The target was a bacterial SHSP domain-containing protein.

Target sequence: MDDFDRRILEEFKELERQMGRMLRSSSLSRAIPMTSTSGWQPAVDVYETTEDIIVLMDTAGIEIKHLAITAENKRITVEGRRNLPKRGNVCCIHQLEIEMGYFKRTISFPVSVKFSEPAFSCQNGILEIRLPKENKSCSVP

Starting nanobody (VHH), numbered sequentially along the chain: EVQLVESGGGVVQPGGSLRLSCVASRITFSLNNMAWYRQTPGNQRDWLATILKGGLKMYADSVKGRFTVSRDNAKNTVYLQMNSLRPEDTALYYCRDLNTNYWGQGTLVTVSS

The structures and binding effects described here may be plausible, but all were computed and none was measured.

The first variant carried G55L/Y59D in CDR2 of the binder. G55 had only grazed target I64 and K65, while Y59 had made backbone-to-backbone hydrogen bonds with target I69 and A71. The pair was predicted to be very harmful, and the starting design remained the parent sequence. No reliable complex emerged. Aspartate favors extended strands less than tyrosine does and may have unsettled the backbone pairing, though its effect could not be separated from that of the leucine.

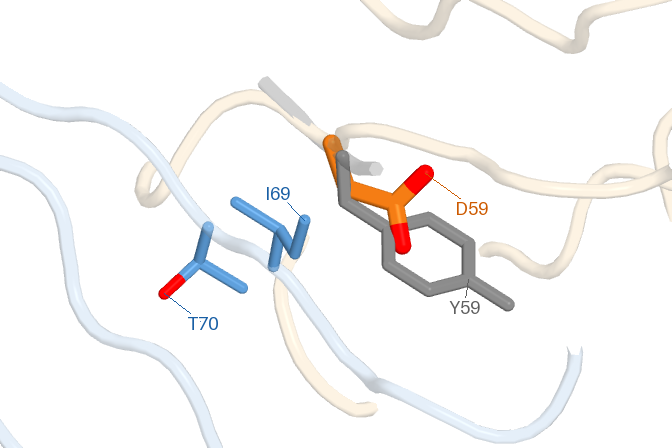
Binder edit Y59D beside target I69 and T70, with the old side chain in gray, the new one in orange and target residues in blue. Each close-up shows one of several predicted models, with close polar atoms joined by dashes; only those that persist from model to model count as bonds in the text.

G55R/R96Y changed the same glycine, near target I64 and K65, along with a CDR3 arginine that had formed a salt bridge with target E117. This variant was a far poorer predicted binder than the parent sequence and was dropped. Its position on the target was uncertain. Tyrosine could not keep the salt bridge, and arginine at 55 may have been repelled by target K65.

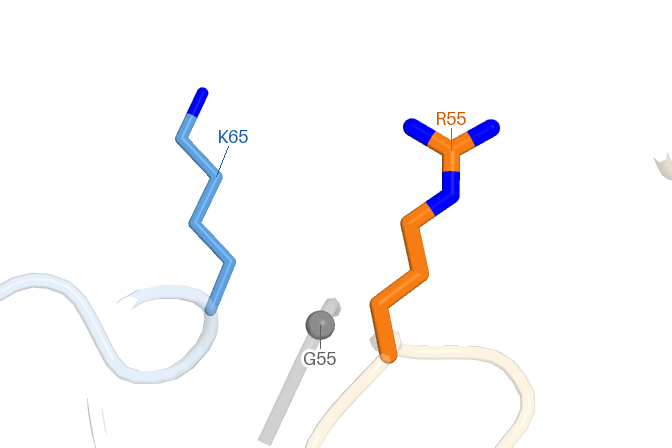
Binder edit G55R next to target K65.

L56W/K57I/M58W replaced three consecutive CDR2 residues. L56 had rested against target I64, L67, I69, F120 and L127, K57 had paired its backbone with target I69, and M58 had touched target I69, F115, P118 and F120. The edits were expected to reduce affinity sharply and were not kept. No dependable binding mode was found, perhaps because two tryptophans were too bulky for this hydrophobic surface.

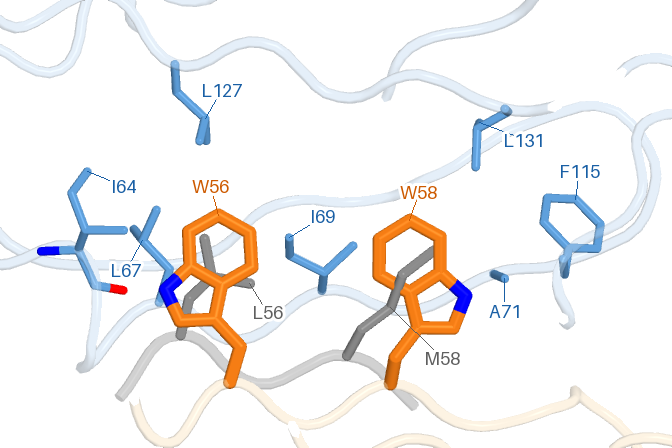
Binder edits L56W/M58W among target I64, L67, I69, A71, F115, L127 and L131.

N33M altered a CDR1 residue that had no stable contact with the target. It was predicted to be very helpful, and the variant became the parent sequence. M33 lay against target F120, and binder K57 gained a hydrogen bond to the backbone of target K65. A flexible, nonpolar methionine probably covered the aromatic ring better than the short, polar asparagine could.

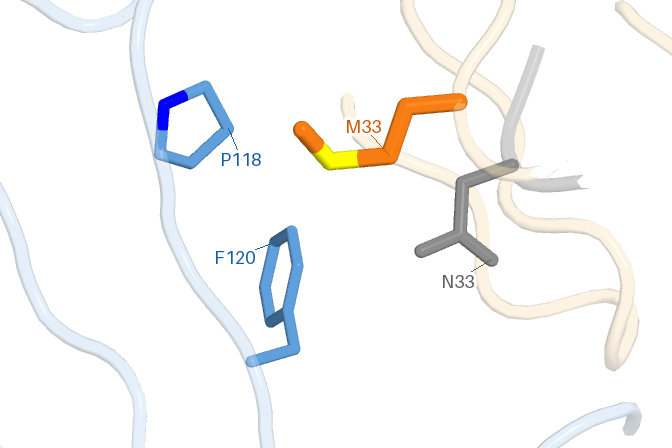
Binder edit N33M with target P118 and F120.

Next came G54S/G55D/Y59H. G54 had brushed target K65, G55 had brushed target I64 and K65, and the backbone of Y59 had bonded to target I69 and A71. The result was a much poorer predicted binder, so the parent sequence stood. With no trustworthy model of the complex, the cause was unclear, although this was again a variant that had given up the strand-favoring Y59.

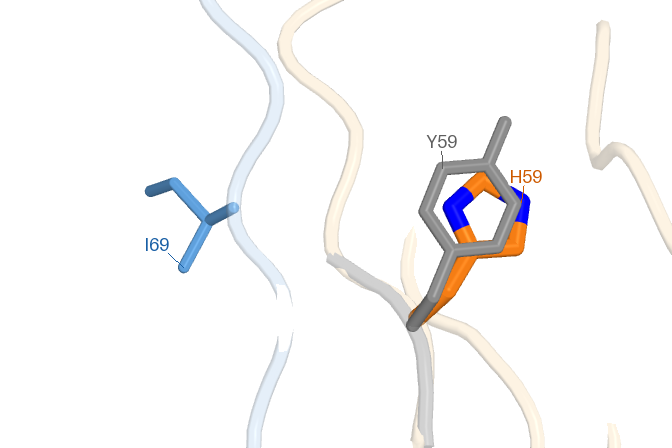
Binder edit Y59H beside target I69.

L56P changed only the leucine that sat against target L67, I69, F120 and L127. Expected to reduce affinity greatly, it was discarded. The binder could not be placed with any certainty. Proline has less reach than leucine and restricts the backbone, so it may have both uncovered the hydrophobic patch and distorted the adjoining strand.

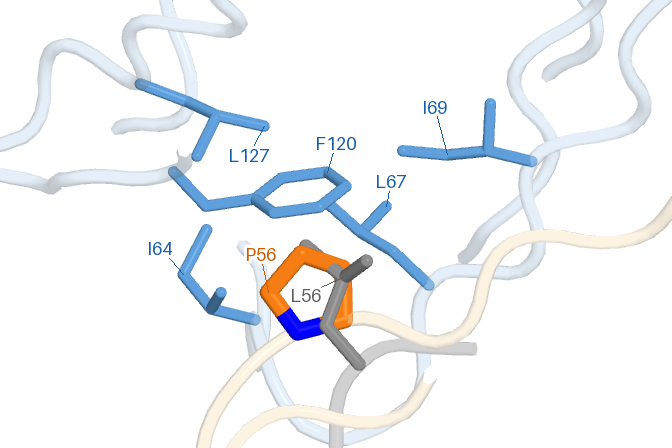
Binder edit L56P facing target I64, L67, I69, F120 and L127.

In K53S/L56T/K57R, the original K53 had lacked a lasting target contact, and L56 had touched target L67, I69, F120 and L127. K57 had hydrogen-bonded to the target backbone at K65, L67 and I69. The combination was predicted to be highly harmful and was set aside. It gave no convincing complex. The smaller, more polar threonine at 56 was a reasonable suspect, but the other edits may have contributed.

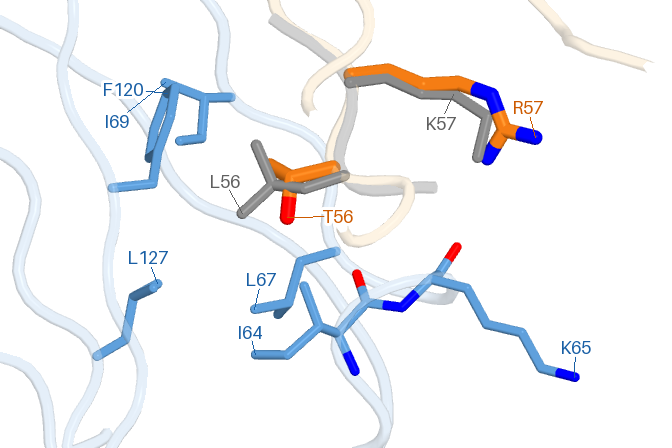
Binder edits L56T/K57R, overlaid on the pose of the parent sequence, with target I64, K65, L67, I69, F120 and L127.

L98R/N99D lay in CDR3, where L98 had lightly touched target S116 and N99 had no consistent target partner. This variant was a better predicted binder and took over as the parent sequence. R98 leaned on target E117, formed a salt bridge with it and hydrogen-bonded to the backbone of target P118. Binder R96 also recovered the salt bridge to E117 seen in the starting design. D99 still had no steady contact, so charge pairing by the arginine was the likelier explanation, though neither edit was tried alone.

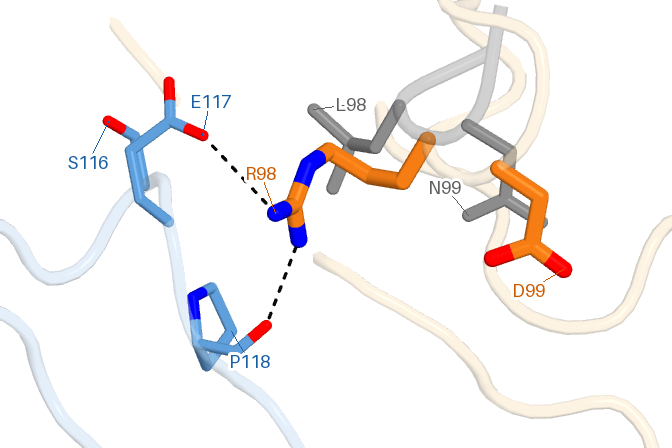
Binder edits L98R/N99D near target S116, E117 and P118.

L56S replaced the leucine then in contact with target I64, L67, I69, F120 and L127. The edit was predicted to be very harmful, and leucine stayed. No bound arrangement was modelled reliably. A small, polar serine presumably could not fill the space among these nonpolar side chains, which suggested that the side chain at 56 mattered as well as its backbone.

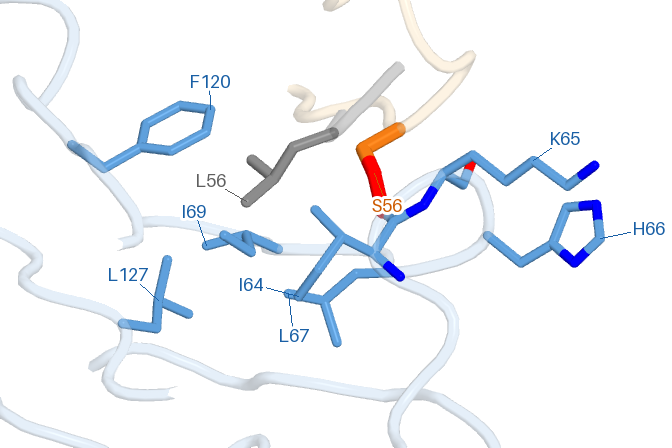
Binder edit L56S with target I64, K65, H66, L67, I69, F120 and L127.

P52 entered with L52P/G54M/G55N. Beforehand, L52 had rested on target F120, both glycines had skimmed target I64 and K65, and G55 had also grazed target L67. Together the edits were expected to enhance affinity, and all three joined the parent sequence. P52 kept the F120 contact, M54 reached target I64, F120 and S121, and N55 lay against target K65. Elsewhere, binder M58 gained contact with F120 and binder R98 bonded to the backbone of target E117, while binder L56 lost target I69. Binder K64 lost a hydrogen bond to target T70 and came near the like-charged target K104. Fuller burial of I64 and F120 may have outweighed these costs, but no single edit could be credited.

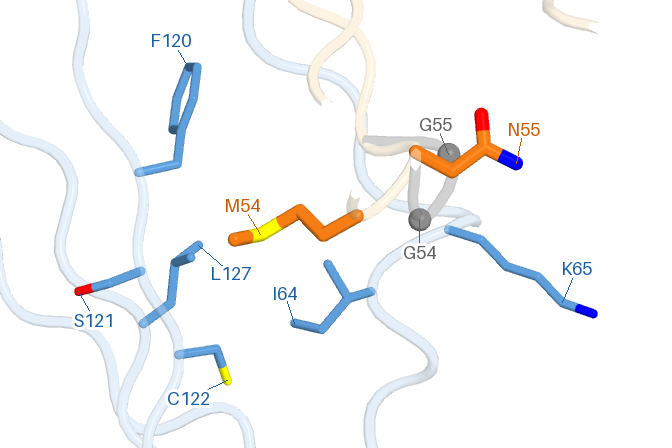
Binder edits G54M/G55N with target I64, K65, F120, S121, C122 and L127.

T50N/P52L changed a threonine that had just reached target P118 and F120, and the proline lying on F120. A far poorer predicted binder resulted, and it was not carried forward. N50 touched P118 and hydrogen-bonded to the backbone of target F115, and L52 still met F120. However, binder M33 lost F120, binder M54 lost target S121, and binder L56 traded target L127 for I69. The new hydrogen bond apparently did not make up for the rearranged packing.

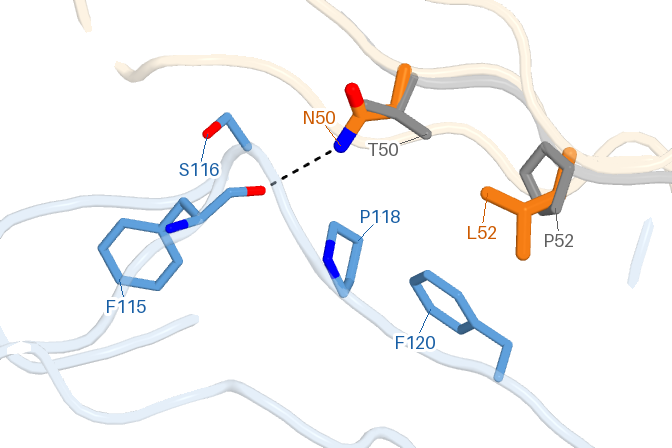
Binder edits T50N/P52L near target F115, S116, P118 and F120.

P52G edited the proline against target F120 on its own. It was expected to reduce affinity substantially, so the parent sequence kept P52. Glycine scarcely reached F120, and binder M54 lost that contact. The backbone bond from binder K57 to target L67 and the salt bridge from binder R96 to target E117 also disappeared, although binder M33, Y37 and T50 picked up target A119, S116 and P118, respectively. Proline probably supplied both nonpolar surface and a stiffness that held its neighbors in place.

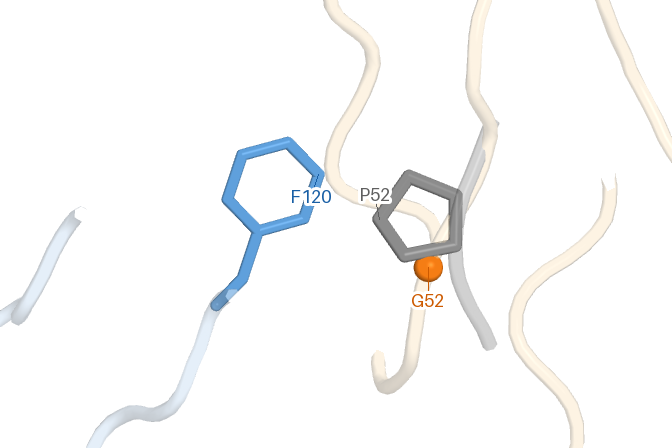
Binder edit P52G beside target F120.

N55Q/L56I involved the asparagine against target K65 and the leucine against target I64, F120 and L127. The pair was predicted to be harmless but brought no clear gain, leaving the parent sequence unchanged. Q55 stayed on K65, and I56 touched target L67, I69, F120 and L127. Both edits preserved the character of the side chain, which likely explained the tolerance.

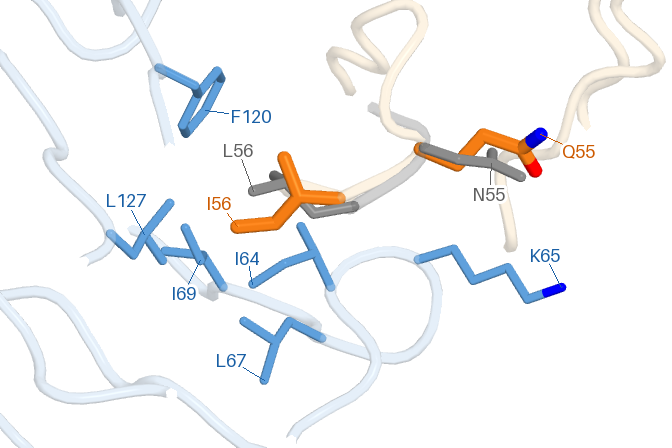
Binder edits N55Q/L56I with target I64, K65, L67, I69, F120 and L127.

For P52L/N55S/K57Y, the old contacts were P52 with target F120, N55 with target K65, and K57 with the target backbone at K65, L67 and I69. These edits were predicted to be strongly harmful and were left behind. The complex was too uncertain for contacts to explain the result. Losing the rigid proline or the lysine's hydrogen bond to K65 could each have played a part.

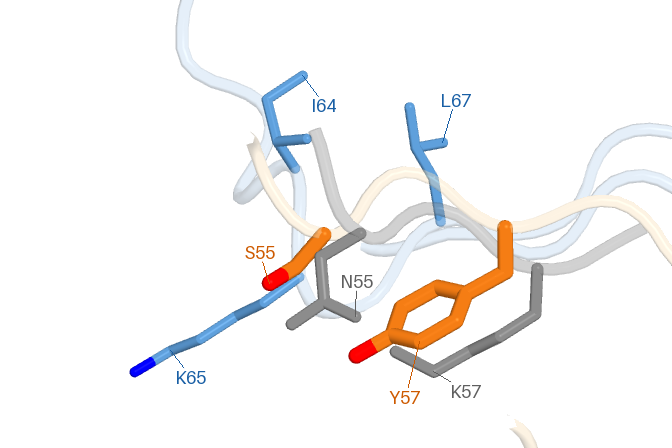
Binder edits N55S/K57Y near target I64, K65 and L67.

M33V/M54I/R98T spanned all three CDRs. M33 had touched target F120, M54 had covered target I64, F120 and S121, and R98 had formed a salt bridge with target E117 and bonded to the target backbone at E117 and P118. The variant was a much poorer predicted binder and was not adopted. V33 only grazed P118, I54 kept just F120, and T98 touched E117 without the salt bridge or hydrogen bonds. Binder K57 also lost its backbone bond to target L67. The shorter, branched side chains probably lacked the necessary reach, though their separate effects were unknown.

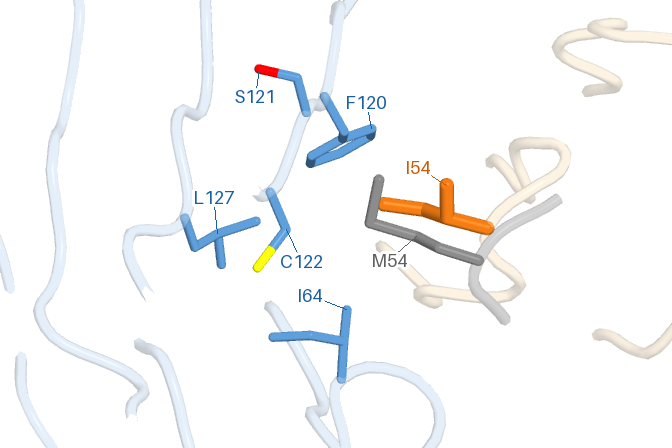
Binder edit M54I with target I64, F120, S121, C122 and L127.

The best design overall carried N33M/L52P/G54M/G55N/L98R/N99D. It was a far better predicted binder than the starting nanobody, and its interface was modelled with confidence.

Final sequence: EVQLVESGGGVVQPGGSLRLSCVASRITFSLNMMAWYRQTPGNQRDWLATIPKMNLKMYADSVKGRFTVSRDNAKNTVYLQMNSLRPEDTALYYCRDRDTNYWGQGTLVTVSS

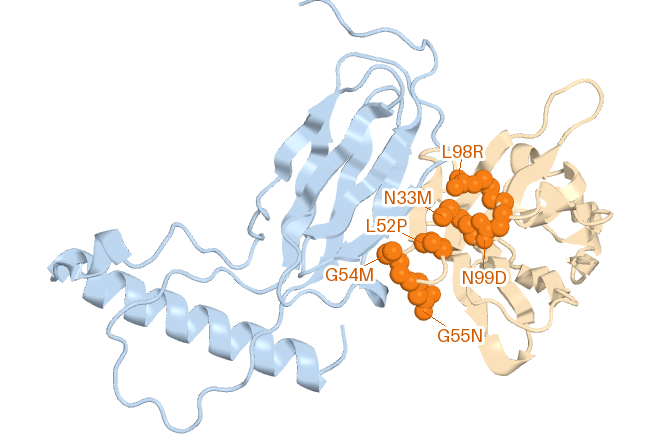
The whole final complex, with the target in pale blue, the binder in pale orange and side chains that differ from the start as orange spheres.

Taken together, the predictions favored a binder that paired its backbone with the target and covered the hydrophobic surface alongside. Binder K57, Y59 and D61 supplied the pairing with target L67, I69 and A71, while binder W47 and M58 covered target F115 and its neighbors. Around target F120 and I64, the preferred set was long, nonpolar methionines at binder positions 33, 54 and 58, proline at 52, and a medium-sized aliphatic residue, leucine or isoleucine, at 56. An amide side chain at binder position 55 suited target K65, and arginines at 96 and 98 complemented target E117.

The predictions argued most directly against proline or serine at binder position 56 and glycine at 52. They also disfavored tryptophans at 56 and 58, replacement of K57, Y59 or R96, a return to leucine at 52 in the edited loop, and shorter side chains at 33, 54 and 98, although each of those edits was tried only alongside others.